Client: My target is the protein NrdI from Alphaproteobacteria: MIPIYFYSSGTGNTLKLAEKLDRPVIRIPIRQDDPLPVPDGPFVLMVPTYGDGNGRGIVPKRVIHFLNDPENRKYLRGVVGTGNRNFGTLFCQAARIVAQKCGVPVLHMAELAGTAADVRAINDILARL

My starting design is this nanobody: EVQLVESGGGLVQPGGSLRLSCAASGFEFSGYSMSWVRQAPGKGLEWIGRISFDGDAIYNPSLKSLVTISRDNSKNTLYLQMNSLRAEDTATYYCARNKFSFTPSDDNILDYWGQGTTVTVSS

Co-folded model of the target and the binder:
């Protein structure tokens, strides 16, 4: 069963979505002092889009640090985006950037904490990986 | 430590072919795009091309018909095949690793270089 590694910050929406899923979920911690998790097999990343409204700082720094390690990147199989539709064209942009830079697909995009349909779609997609 | 070691250089006649190799160690080779760069005597650096970690290559348009870049991730080795060589292709050929970065301005940064191998095209 492929785990989800996820980042979530102050709003907690991505944590709330992760808690609904039918699989292991591993948090990428917020604090710089906390050690990053170390994948030992294939995984999917769930990442929110954050930013200052100018398109800067879209990918969370902890996610950047996690994926800067090529030993982690070799196990990445896809990305699930979370976001706020108020970002317009930047909706789930962090997931798109990660997918492009790491050569993996965007598997799903959910608004905020997701719906029951989002949970079912994510569980179904990851079961087929 | 990151190491890149080129080999396969030497003297070749005009019209000839040559394959250069670059042995990589000290990092996860499959996680990086890789580049070939050359420098003719007394000239600046000329980028030849880049190959992504999954094998897709892009080339300097002026050299595209003369070169083929390939990689074997199981052997941690990058290759440059050169055909129809001319005197102007005389140069030191460098293997280099593309920096992995989420910053777009870093897309063409080469963060580690080999010492190079010399190709001389002469009759």
């Amino acid at each position: 069963m492929i785990p989800i590694y996820f980042y979530s910050s102050g709003t907690g929406n991505t944590l709330k979505l992760a808690e609904k899923l039918d699989r292991p979920v591993i948090r990428i911690p917020i604090r710089q002092d906390d050690p990053l998790p170390v994948p030992d097999g294939p995984f999917v990343l769930m990442v929110p889009t954050y930013g200052d409204g100018n398109g800067r700082g879209i990918v969370p720094k902890r996610v950047i640090h996690f994926l800067n390690d090529p030993e982690n990147r070799k196990y990445l199989r896809g990305v699930v985006g979370t976001g706020n539709r108020n970002f317009g064209t930047l909706f789930c942009q962090a997931a798109r950037i990660v997918a492009q830079k790491c050569g993996v697909p965007v598997l799903h995009m959910a608004e905020l904490a997701g719906t029951a349909a989002d949970v079912r779609a994510i569980n179904d997609i990851l079961a087929r990986l | 430590e990151v190491q890149l070691v080129e080999s396969g250089g030497g003297l070749v006649q005009p019209g000839g072919s040559l394959r250069l190799s670059c042995a990589a160690s000290g990092f996860e080779f499959s996680g990086y795009s890789m580049s070939w760069v050359r420098q003719a005597p007394g000239k600046g650096l000329e980028w030849i091309g880049r190959i992504s970690f999954d094998g897709d290559a892009i080339y300097n348009p002026s050299l595209k018909s003369l070169v083929t870049i390939s990689r074997d991730n199981s052997k941690n080795t990058l290759y440059l095949q050169m055909n129809s060589l001319r005197a102007e292709d005389t140069a030191t050929y460098y293997c280099a690793r593309n920096k992995f970065s989420f910053t777009p301005s870093d897309d063409n940064i080469l963060d580690y270089w080999g010492q190079g191998t010399t190709v001389t095209v002469s009759s």

How does it sit?

Consultant: Numbering each chain sequentially, CDR3 puts Phe102 against the target's Ile64, Leu67, Val98 and Lys101, and Phe100 against its Asn68 and Arg73. Binder Asp107 forms a salt bridge with target Lys101. In CDR2, Phe53 rests on target Cys102 and Gly103. In CDR1, Glu28 and Tyr32 touch target Pro70, Glu28 lies near target Glu71, and Gly31 makes a backbone hydrogen bond to target Arg73. All structures and binding changes here are computed predictions, not observations.

Client: What about threonine in place of Glu28, with leucine in place of Phe53?

Consultant: The modelled interface improves, making this the running best. Thr28 keeps the target's Pro70 and hydrogen-bonds to its Glu71, probably relieving repulsion between like charges. Leu53 only grazes target Arg73 and Cys102, while binder Phe100 and Phe102 gain target Cys102 and Ile97, respectively. Neither swap can be credited alone.

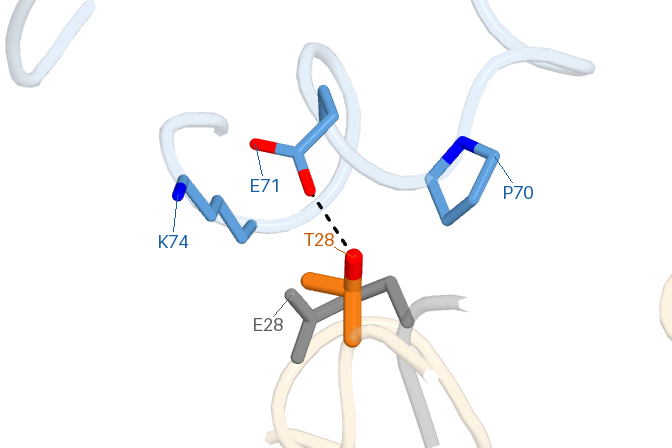
Threonine (orange) in place of Glu28 (gray), with target Pro70, Glu71 and Lys74 (blue). Here and below, any dashes link polar atoms that lie close in one sampled model; the text goes by what most predictions agree on, which may be fewer bonds.

Client: And phenylalanine in place of Leu53, with methionine in place of Phe100?

Consultant: That scores far below the running best. Phe100 lies against target Asn68, Arg73, Lys101 and Cys102, so losing its ring may matter, but the variant has no reliable placement to examine.

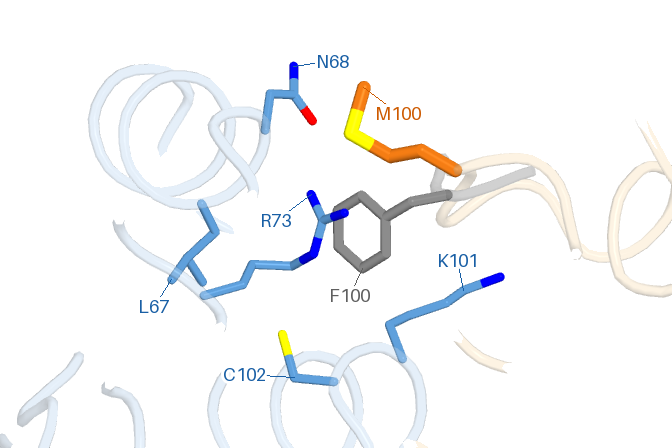
Methionine in place of Phe100, overlaid on the earlier pose, near target Asn68, Arg73 and Cys102.

Client: Leucine in place of Phe100?

Consultant: The modelled interface deteriorates sharply, leaving no dependable pose. Leucine is hydrophobic too, so greasiness alone seems insufficient here.

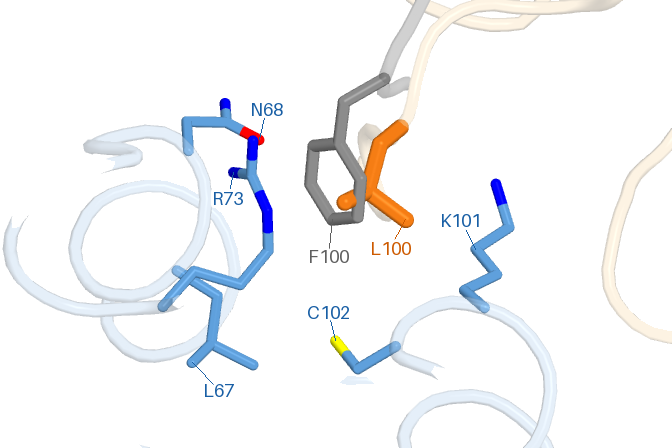
Leucine in place of Phe100, beside target Leu67, Asn68 and Arg73.

Client: What does methionine in place of Phe100 do alone?

Consultant: It is predicted to be very harmful, even with Leu53 retained. The docking is uncertain; a flexible chain presumably cannot reproduce the ring's broad, rigid face.

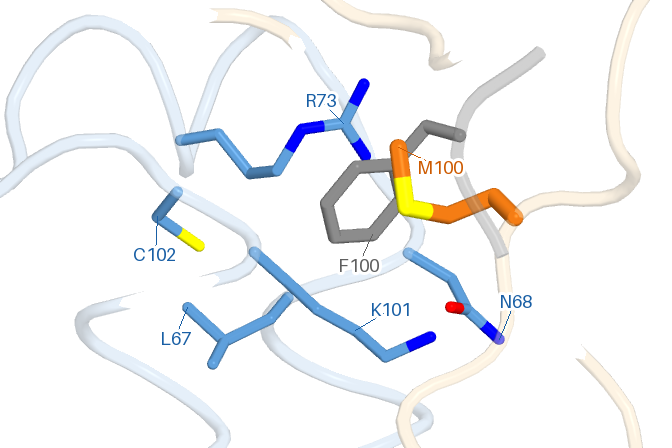
Methionine in place of Phe100, beside target Arg73, Lys101 and Cys102.

Client: And isoleucine in place of Phe100?

Consultant: This also scores far lower, with no trustworthy placement. Its compact, branched shape probably cannot span the helical surface that phenylalanine covers, and Phe100 stays.

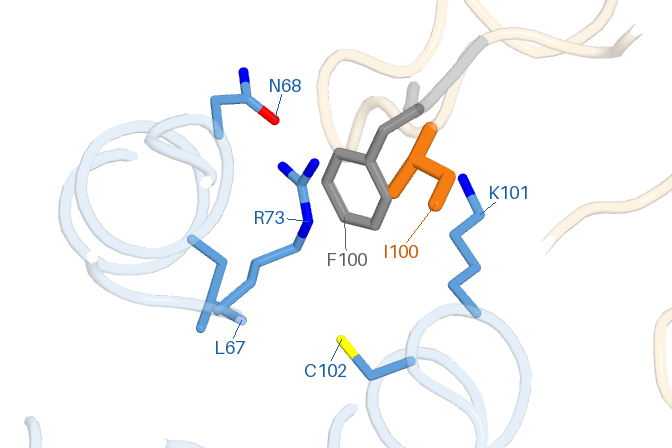
Isoleucine in place of Phe100, among target Asn68, Arg73 and Lys101.

Client: In CDR2, how about leucine in place of Asp54?

Consultant: It is predicted to bind much more tightly and becomes the running best. Aspartate only brushes the target's Gly103 and Val104, whereas leucine settles against its loop residues Arg77 and Val104. Valine and the hydrocarbon stretch of arginine plausibly suit a nonpolar neighbour. Binder Ser52 also gains a hydrogen bond to the backbone of target Gly103.

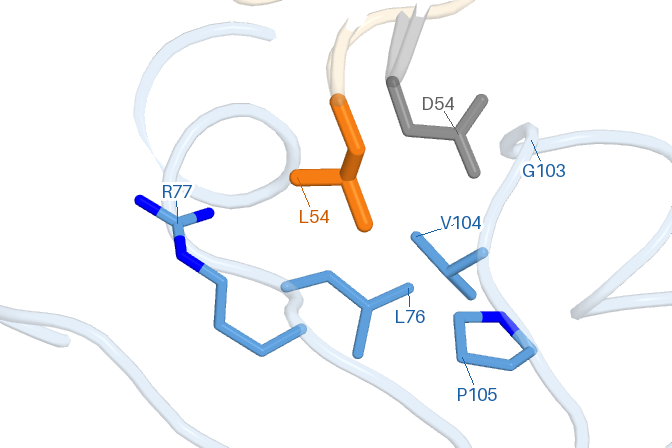
Leucine in place of Asp54, with target Arg77, Gly103 and Val104.

Client: Aspartate in place of Ser101, plus tyrosine in place of Phe102?

Consultant: The modelled interface deteriorates badly. Target Lys101 gains a salt bridge from binder Asp101 and a backbone hydrogen bond from binder Thr103. However, Tyr102 gives up target Leu67, Ile97 and Lys101 while reaching Val59, and binder Phe100 loses target Asn68. The hydroxyl may fit this hydrophobic patch poorly, though either swap could be responsible.

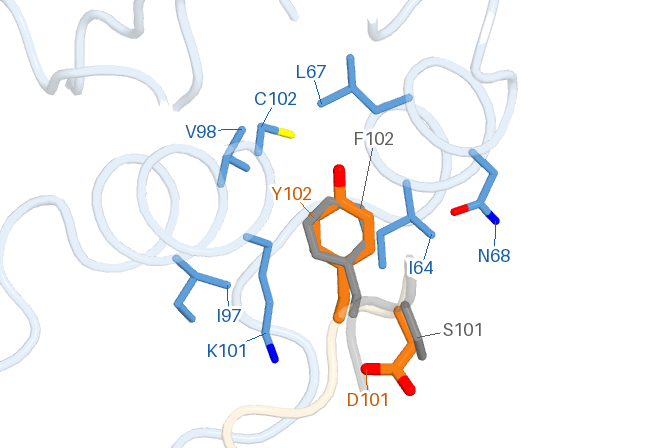
Aspartate in place of Ser101 and tyrosine in place of Phe102, with target Ile64, Leu67, Val98 and Lys101.

Client: What happens with glutamate in place of Ser30?

Consultant: It is predicted to be harmless but no real gain, so Ser30 stays. Serine skims target Lys74, while glutamate lies against it and forms a salt bridge. The cost of shedding water may cancel that attraction.

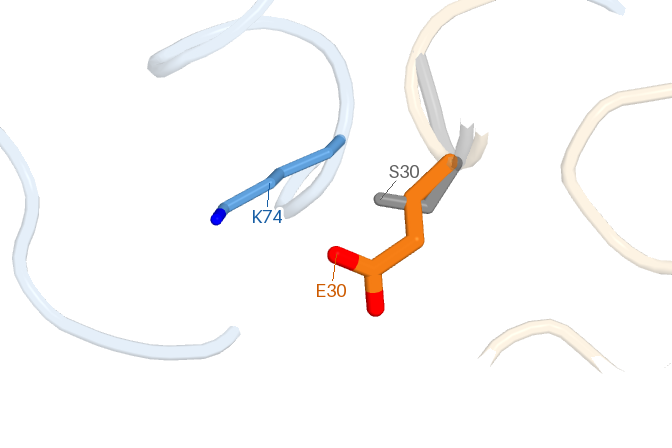
Glutamate in place of Ser30, beside target Lys74.

Client: Asparagine in place of Thr28, with valine in place of Phe102?

Consultant: The pair is predicted to bind far more weakly, and its position is unresolved. Valine is probably too short to cover the target's Ile64, Leu67, Ile97 and Val98, but disturbing Thr28's hydrogen bond to target Glu71 could also contribute.

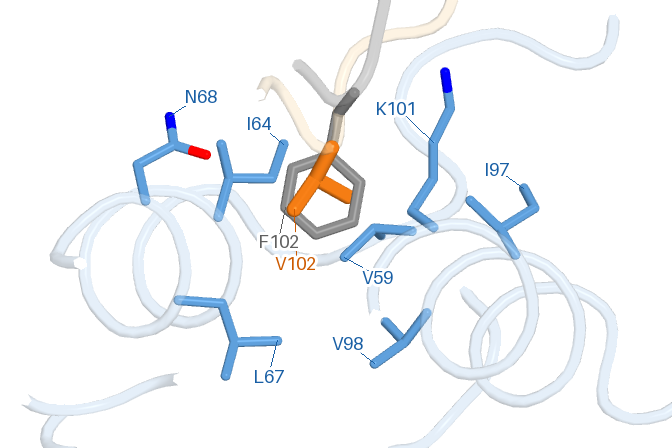
Valine in place of Phe102, with target Ile64, Leu67, Ile97 and Val98.

Client: How does alanine in place of Phe100 fare?

Consultant: It scores far below the running best, without a credible docking. A lone methyl group likely leaves most of the ring's space empty.

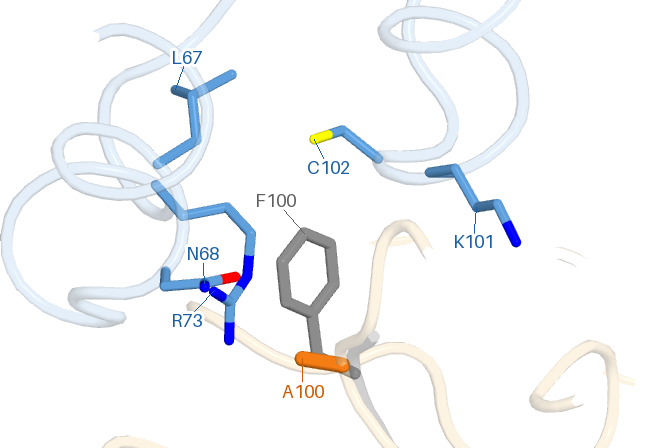
Alanine in place of Phe100, near target Asn68, Arg73 and Cys102.

Client: Leucine in place of Phe102, and threonine in place of Asp107?

Consultant: That scores about level with the running best, which stands. Leu102 holds target Ile64, Leu67, Val98 and Lys101 but misses Ile97, and Thr107 gives up the salt bridge. There may be compensation: binder Thr103 and Pro104 gain backbone hydrogen bonds to target Lys101, and binder Phe100 reaches target Leu67.

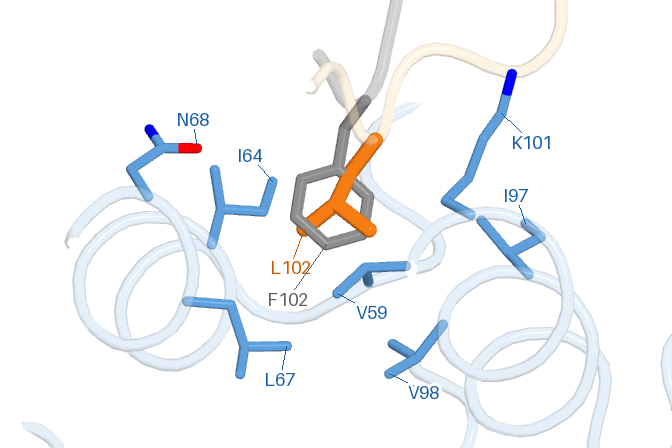
Leucine in place of Phe102, among target Ile64, Leu67, Val98 and Lys101.

Client: What about tryptophan in place of both Thr28 and Ser30?

Consultant: Together they are predicted to be very harmful. Trp28 meets target Arg73 and Lys74 but abandons Pro70 and Glu71, and Trp30 finds no lasting partner. Binder Tyr32 loses target Pro70, and binder Ser52 loses target Gly103. The bulk may shift the loops, outweighing new contacts from binder Leu54 to target Gly103 and binder Ser101 to target Lys101.

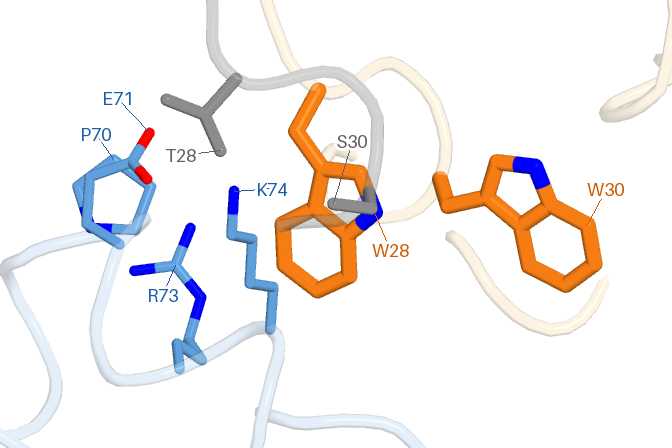
Tryptophan in place of Thr28 and Ser30, with target Pro70, Glu71, Arg73 and Lys74.

Client: Leucine in place of Ser33, with valine in place of Ile109?

Consultant: This scores above the running best and replaces it. Ser33 has no stable target contact, whereas Leu33 reaches target Cys102. Binder position 109 makes no steady contact either way. Added nonpolar packing is a plausible reason, though neither swap appears alone.

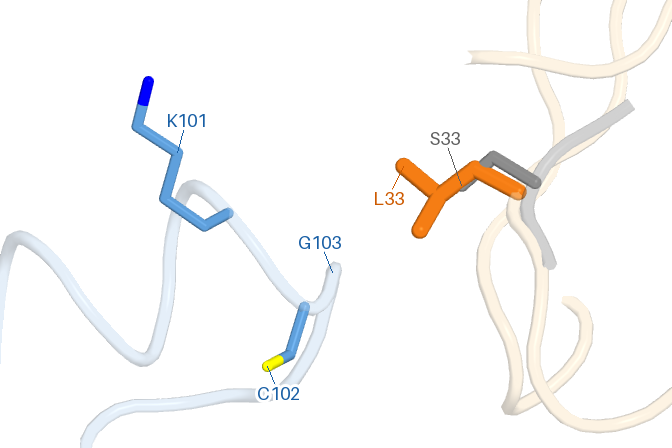
Leucine in place of Ser33, beside target Lys101, Cys102 and Gly103.

Client: Aspartate in place of Ser52, plus valine in place of Ser101?

Consultant: The modelled interface deteriorates greatly. Asp52 still touches target Gly103 but lacks serine's hydrogen bond, and binder Leu33 loses target Cys102. Val101, like serine, hardly meets target Lys101.

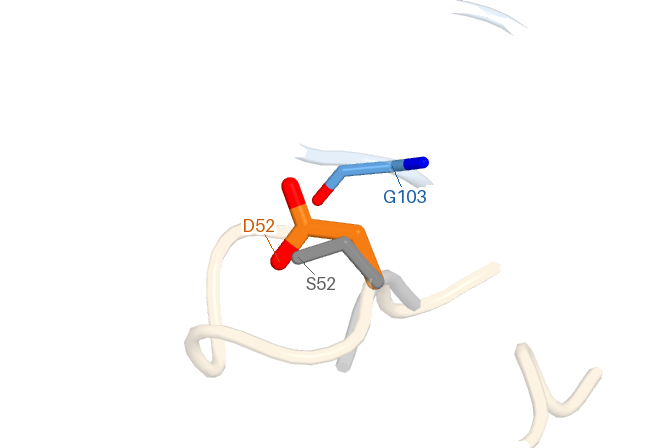
Aspartate in place of Ser52, with target Gly103.

Client: And aspartate in place of Ser52 by itself?

Consultant: It is predicted to be harmful, though less so than the pair. The same hydrogen bond and Leu33 contact disappear, perhaps because aspartate cannot donate as serine's hydroxyl does. Val101 therefore seems to add harm in the pair, which the contacts do not explain.

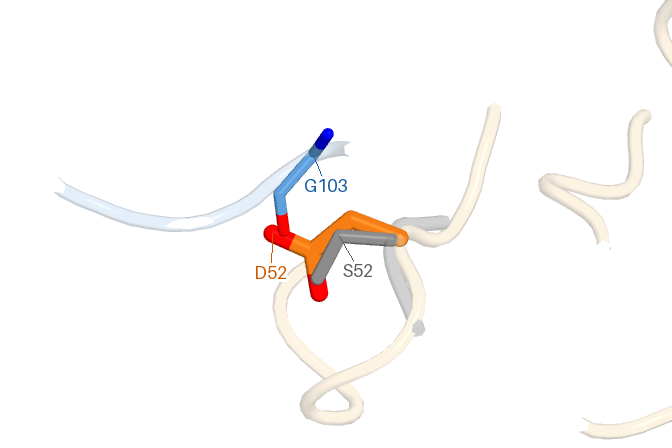
Aspartate in place of Ser52, next to target Gly103.

Client: Asparagine in place of Gly31, with leucine in place of Tyr32?

Consultant: That variant is predicted to bind much more weakly and cannot be placed reliably. Adding a side chain at Gly31 may disturb its backbone bond to target Arg73, or leucine may cover target Pro70 less well than a ring; the two effects cannot be separated.

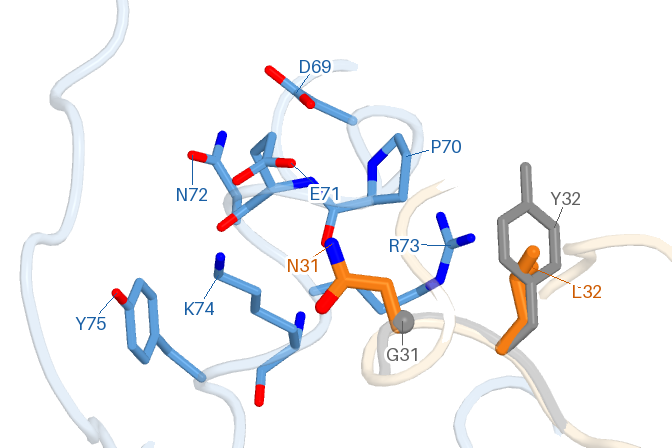
Asparagine in place of Gly31 and leucine in place of Tyr32, overlaid on the earlier pose, near target Pro70 and Arg73.

Client: Which design ranks highest overall?

Consultant: The one carrying Thr28, Leu33, Leu53, Leu54 and Val109, which scores far above the start and has a confidently modelled interface: EVQLVESGGGLVQPGGSLRLSCAASGFTFSGYLMSWVRQAPGKGLEWIGRISLLGDAIYNPSLKSLVTISRDNSKNTLYLQMNSLRAEDTATYYCARNKFSFTPSDDNVLDYWGQGTTVTVSS

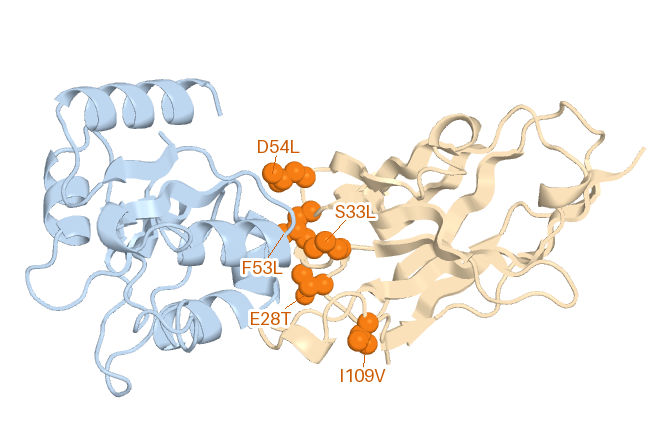
The whole complex, with the target pale blue, the binder pale orange and side chains differing from the start as orange spheres.

Client: So what does this target want from a binder?

Consultant: The predictions favor hydrophobic CDR3 side chains against the target's helices. Binder position 100 prefers phenylalanine to leucine, methionine, isoleucine or alanine. Position 102 suits phenylalanine, though leucine is tolerated alongside Thr107.

Around that core, they favor binder Leu54 against target Arg77 and Val104, and a small hydrogen-bond donor, Ser52, at target Gly103. With less certain individual roles, they favor neutral Thr28 beside target Glu71, Leu33 and Leu53 around target Cys102, and keeping binder Gly31 and Tyr32.

They argue against aspartate at binder positions 52 and 54, paired tryptophans at 28 and 30, and, tentatively, tyrosine or valine at 102. Neither variant adding a salt bridge scores higher, so well-fitted nonpolar packing looks more valuable here than extra charge pairs.